Designing a nanobody against an aldo-keto reductase

The target is an aldo-keto reductase from Lactobacillaceae, or possibly one domain of it. The site is a largely helical surface rich in charged side chains, many of them acidic, and the binder is a nanobody of 114 residues.

Target sequence: MDVVEDQYSLIHREAEQELFPYLRENNISFVPFFPLASGLLTGKYTKELSFPEGDIRSENPDFKGERFERIIDKVNEVSKIAKTHDVSTAQLVLAWYMKNPDITVVIPGAKKAEQVASNAKAMQVILSNDEYDKINAIFE

Starting nanobody: QVQLVESGGGLVQAEGSLRLSCLVSGDDLSSYSIGWYRQAPGKQREFVARILRDGSTYYADSVRGRFTISKDNSKKTLYLQMGSLQPEDTAVYYCRLGYYSRYWGQGTQVTVSS

Residues are numbered sequentially along each chain, without an antibody numbering scheme. The starting nanobody meets the target mainly through its framework and its CDR2 and CDR3 loops. Each design makes one or two swaps in the working design, meaning the best so far. All structures and binding effects here are computed, and only experiments could confirm them.

Problem. In CDR2, R50 forms a salt bridge with target E140, and Y58 rests against target A137. Would trading the starting design for the R50G, Y58R variant improve predicted binding?

Solution. No, it is a setback, and the variant finds no reliable placement on the target. Losing the salt bridge is a plausible cause, though the two swaps cannot be judged separately.

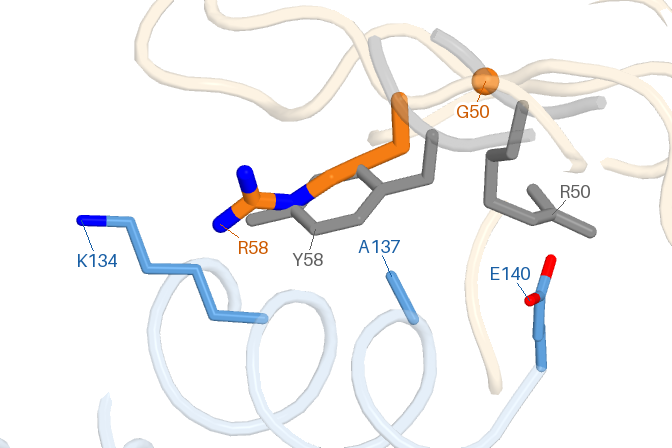
R50G and Y58R near target K134, A137 and E140, with old side chains gray, new ones orange and target residues blue. Here and below, any dashes link polar atoms that lie close in one sampled model; the text follows the consensus of the predictions, so the two can differ.

Problem. S33 in CDR1 grazes target D133. Y99 in CDR3 lies against target D133, N136 and E140 and hydrogen-bonds to the backbone of A137. Does predicted binding survive S33A with Y99R intact?

Solution. No, it weakens, and no dependable pose emerges. A flexible, charged arginine may be a poor substitute for a ring lying against a helix.

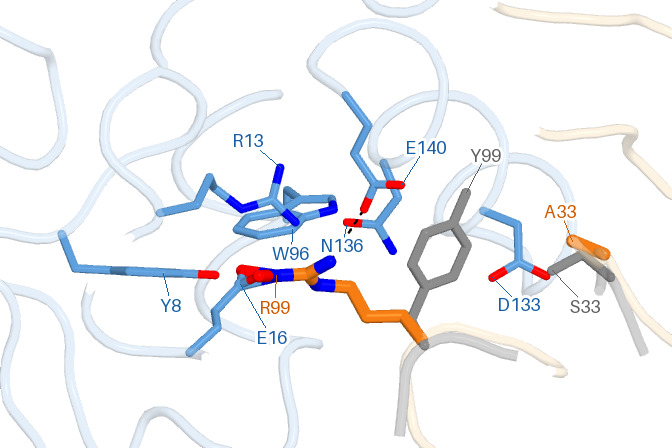
S33A and Y99R with target residues including D133, N136 and E140.

Problem. Binder S33 sits at the edge of target D133, and binder Y58 covers target A137. How does S33E with Y58E look for binding?

Solution. Poor; predicted binding deteriorates and the pose is uncertain. An already acidic surface probably repels the added negative charges. The starting design stays.

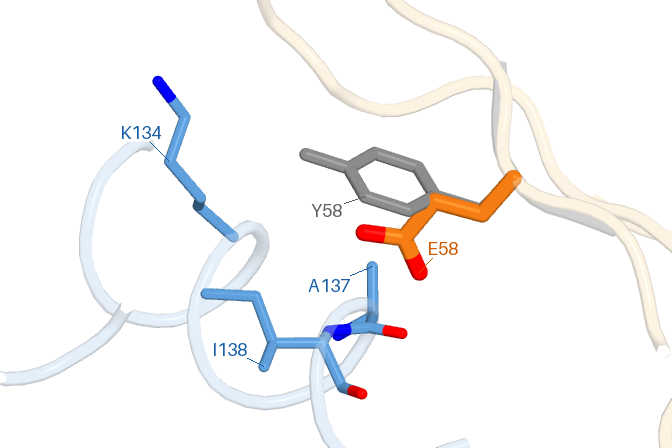
Y58E overlaid on the earlier pose, near target K134, A137 and I138.

Problem. Y100 in CDR3 leans on target P101. What's the verdict on Y100S?

Solution. Favourable: predicted binding improves, and this becomes the working design. The serine has no steady partner, but binder S33 gains a hydrogen bond to target D133, and framework Y37 settles against target E140. Removing the bulky ring may let the rest of the nanobody sit better.

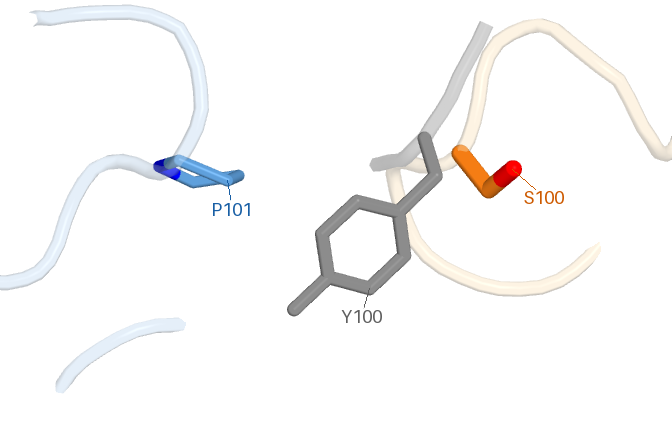
Y100S beside target P101.

Problem. Binder Y58 now lies against target A137 and I138, while R102 in CDR3 has no lasting contact. Would moving to the Y58G, R102Q variant improve predicted binding?

Solution. Yes, greatly, and both swaps are carried forward. G58 makes no steady contact, Q102 rests against target R24, and the pose shifts. Binder R45, R50 and R53 gain packing against target Q17, N129 and E140, with R50 on the glutamate and R53 on the asparagine. Binder Y37 lets go of target E140, and binder L52 no longer presses on target K134. A smaller residue at 58 may permit the shift, and a neutral one at 102 may suit a positive neighbour, but neither swap can claim the credit alone.

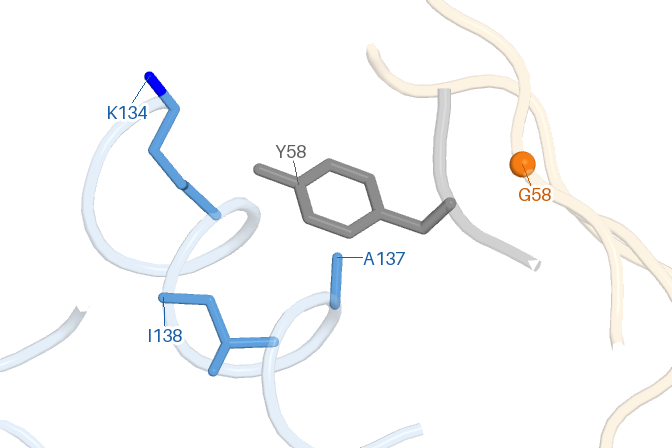
Y58G near target K134, A137 and I138.

Problem. In the shifted pose, binder Y99 lies against target D133 and N136 and hydrogen-bonds to E140. Does predicted binding come through Y99F intact?

Solution. No, it weakens. Phenylalanine keeps the packing but lacks the hydroxyl, and the bond to E140 disappears, as does one between binder S101 and target R24. The ring alone appears to do only part of tyrosine's job.

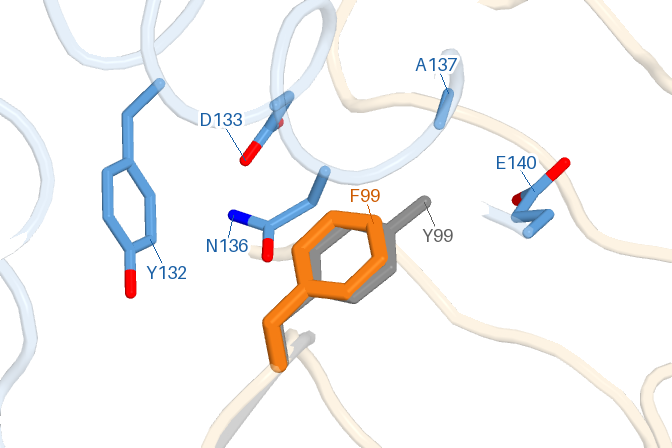
Y99F among target Y132, D133, N136, A137 and E140.

Problem. R53 in CDR2 touches target N129 and forms a salt bridge with D133. How does R53K look for binding?

Solution. Unremarkable, with predicted binding about the same, so the working design keeps R53. The lysine only brushes target D130. Elsewhere, binder Y37 regains its hydrogen bond to target E140 and binder R50 bonds to the backbone of target A137, while binder R96 loses a salt bridge with target E16. These changes, with some shifts in packing, seem to cancel out.

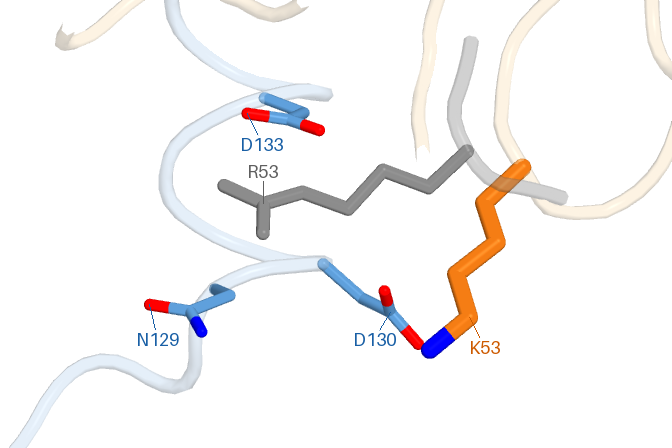
R53K near target N129, D130 and D133.

Problem. Binder Y99 engages target D133, N136 and E140, while its neighbour S100 skims target R24, P101 and D102. What's the verdict on Y99E with S100N?

Solution. Unfavourable, with much weaker predicted binding. Both new side chains meet target Y132, and E99 still touches N136, but the bond to E140 is gone. Binder S101 loses its hydrogen bonds to target R24 and the one its backbone makes to D102. Placing an acid among acids probably unsettles the loop, and the asparagine may contribute.

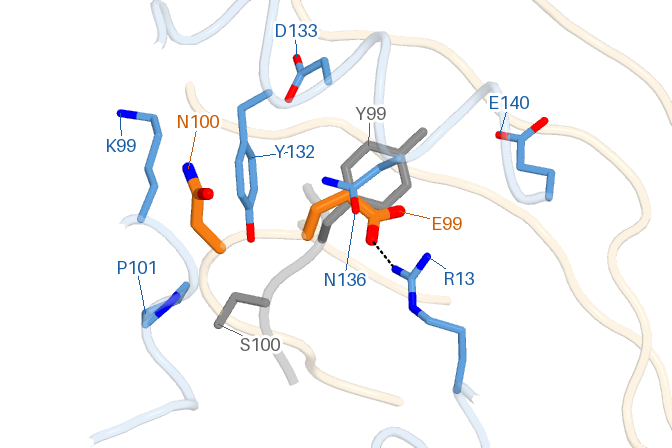
Y99E and S100N with target residues including P101, Y132, D133, N136 and E140.

Problem. Binder R50 and Y99 both hold target E140, by a salt bridge and a hydrogen bond respectively. Would replacing the working design with the R50E, Y99F variant improve predicted binding?

Solution. No, it is a large setback, with no trustworthy pose. Y99F alone does less harm, so the extra damage likely comes from R50E turning attraction to E140 into repulsion.

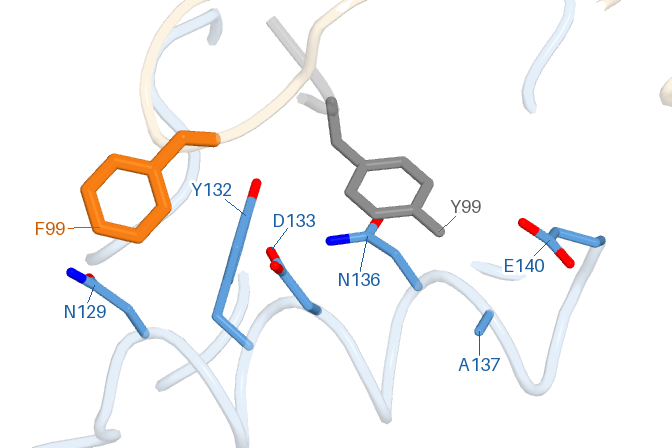
Y99F overlaid on the earlier pose, with target residues including D133, N136 and E140.

Problem. Binder Y99 sets its ring against target D133 and N136 and its hydroxyl toward E140. Does predicted binding survive Y99R on its own?

Solution. No, it weakens sharply. The arginine leaves those partners and merely grazes target P101. Binder S100 now rests on that proline, and binder S101 loses its contacts with target F20 and R24. Opposite charge apparently cannot make up for tyrosine's shape.

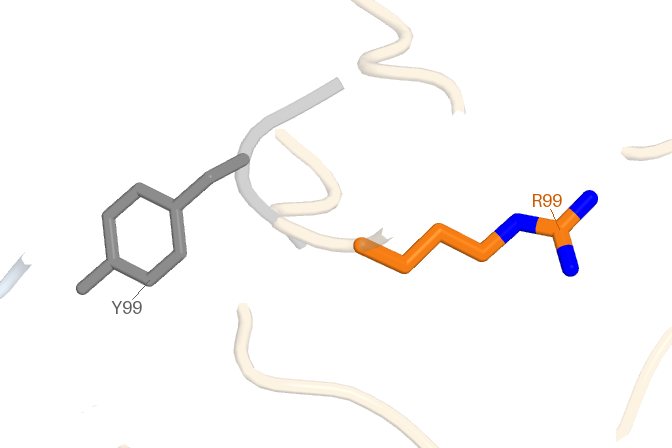
Y99R with the old binder laid onto the new pose, and no target residue near enough to draw.

Problem. Binder S100 lightly touches target R24, P101 and D102. Binder S101 nestles against target F20 and P21 and hydrogen-bonds to R24 and D102. How does S100T with S101N look for binding?

Solution. Poor; predicted binding declines. Both new residues make only glancing contacts, and binder Q102 comes away from target R24. This stretch of CDR3 may have little room for even modestly larger side chains.

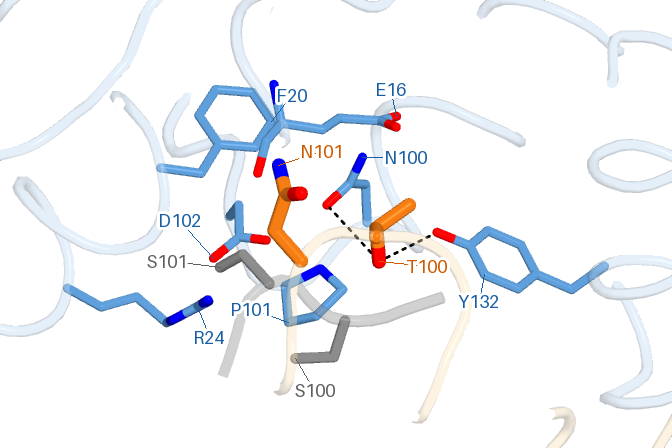
S100T and S101N with target residues including F20, R24, P101 and D102.

Problem. Binder S33 hydrogen-bonds to target D133, and binder S100 sits loosely by target R24, P101 and D102. What's the verdict on S33R with S100P?

Solution. Unfavourable, with far weaker predicted binding and no settled pose. Arginine may be too long for the space at 33, or proline may distort CDR3, but there are no contacts to decide between them.

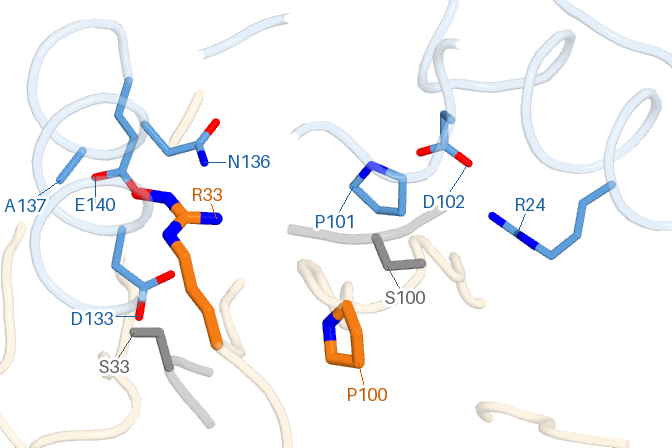
S33R and S100P with target residues including R24, P101, D102 and D133.

Problem. Binder S101 contacts target F20, P21, R24 and D102, while Y103 in CDR3 has no steady partner. Would exchanging the working design for the S101G, Y103G variant improve predicted binding?

Solution. Yes, it is an improvement, and both swaps are kept. G101 retains only the backbone hydrogen bond to target D102, and G103 has no steady contact. However, binder Q102 gains a hydrogen bond to the backbone of target F20, and framework W104 comes to rest on target Q17. The small, flexible glycines may help their neighbours fit, though their separate shares are unknown.

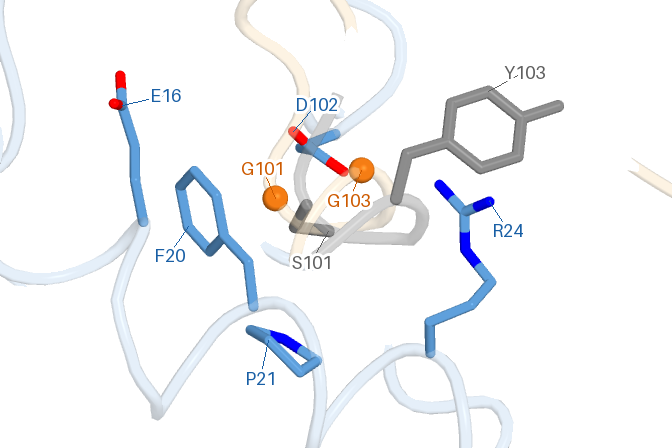
S101G and Y103G near target E16, F20, P21, R24 and D102.

Problem. L52 in CDR2 brushes target D133, K134 and A137. Binder Y99 now lies against target D133, N136 and A137, still bonded to E140. Does predicted binding withstand L52N with Y99L?

Solution. No, it weakens greatly, and the nanobody cannot be placed reliably. Leucine offers neither the flat ring nor the hydroxyl, a likely explanation, although L52N may also matter.

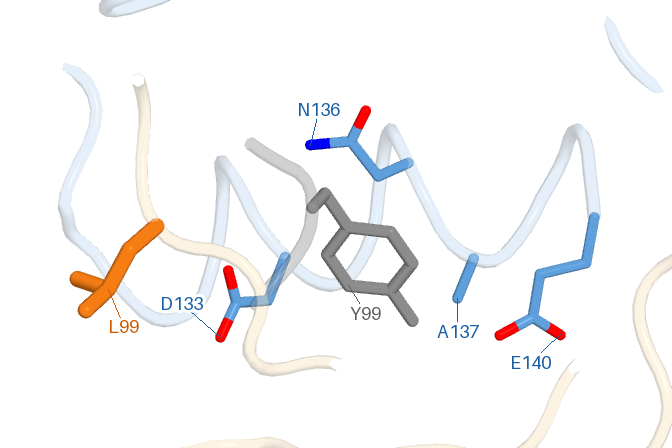
Y99L overlaid on the earlier pose, near target D133, N136, A137 and E140.

Problem. Binder S100 only just reaches target P101 and D102. How does S100L look for binding?

Solution. Very poor; predicted binding deteriorates steeply, leaving no convincing pose. Together with the gain from Y100S, this suggests that bulk fits badly here, even though serine itself touches so little.

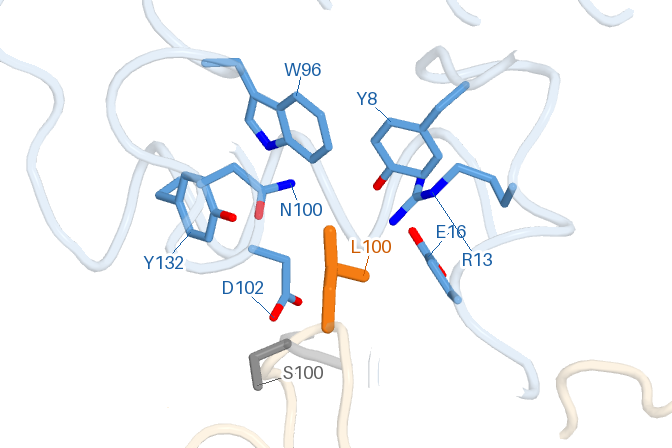
S100L with target residues including W96, N100, D102 and Y132.

Problem. In CDR2, L52 skims target D133, K134 and A137, and D54 forms a salt bridge with target K134. What's the verdict on L52M with D54T?

Solution. Unfavourable, with much weaker predicted binding and an unresolved pose. Threonine cannot replace the charge that pairs with K134, which is a plausible cause, but the methionine cannot be cleared of blame.

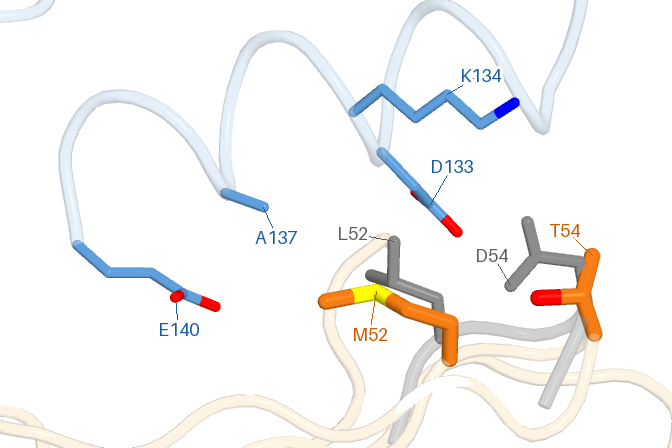
L52M and D54T overlaid on the earlier pose, near target D133, K134, A137 and E140.

The best design overall carries Y58G, Y100S, S101G, R102Q and Y103G. It is predicted to bind far better than the start, with a confidently modelled interface.

Final nanobody: QVQLVESGGGLVQAEGSLRLSCLVSGDDLSSYSIGWYRQAPGKQREFVARILRDGSTGYADSVRGRFTISKDNSKKTLYLQMGSLQPEDTAVYYCRLGYSGQGWGQGTQVTVSS

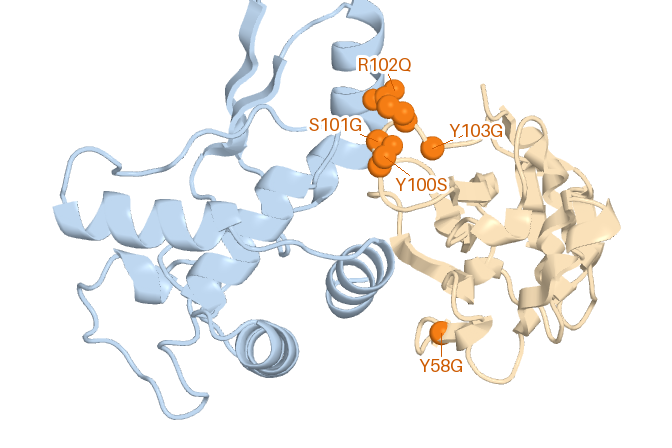
The final complex, with the target pale blue, the binder pale orange and side chains that differ from the start as orange spheres.

Against this target, the predictions favor a tyrosine at binder position 99, with its ring against target D133, N136 and A137 and its hydroxyl bonded to E140. They also favor matched charges: binder R50 with target E140, R53 with target D130 and D133, R96 with target E16, and D54 with target K134. Lysine is tolerated at 53, and a serine at 33 supplies a hydrogen bond to target D133.

In CDR3, they favor serine at 100 and glycines around a glutamine at 102, which reaches target F20, R24 and D102, while framework R45 and W104 meet target Q17. Glycine at 58 accompanies the better pose. The things to avoid are replacing binder Y99, adding bulk at 100, breaking the charge pairs at 50 and 54, and setting new acids against the target's acidic patch.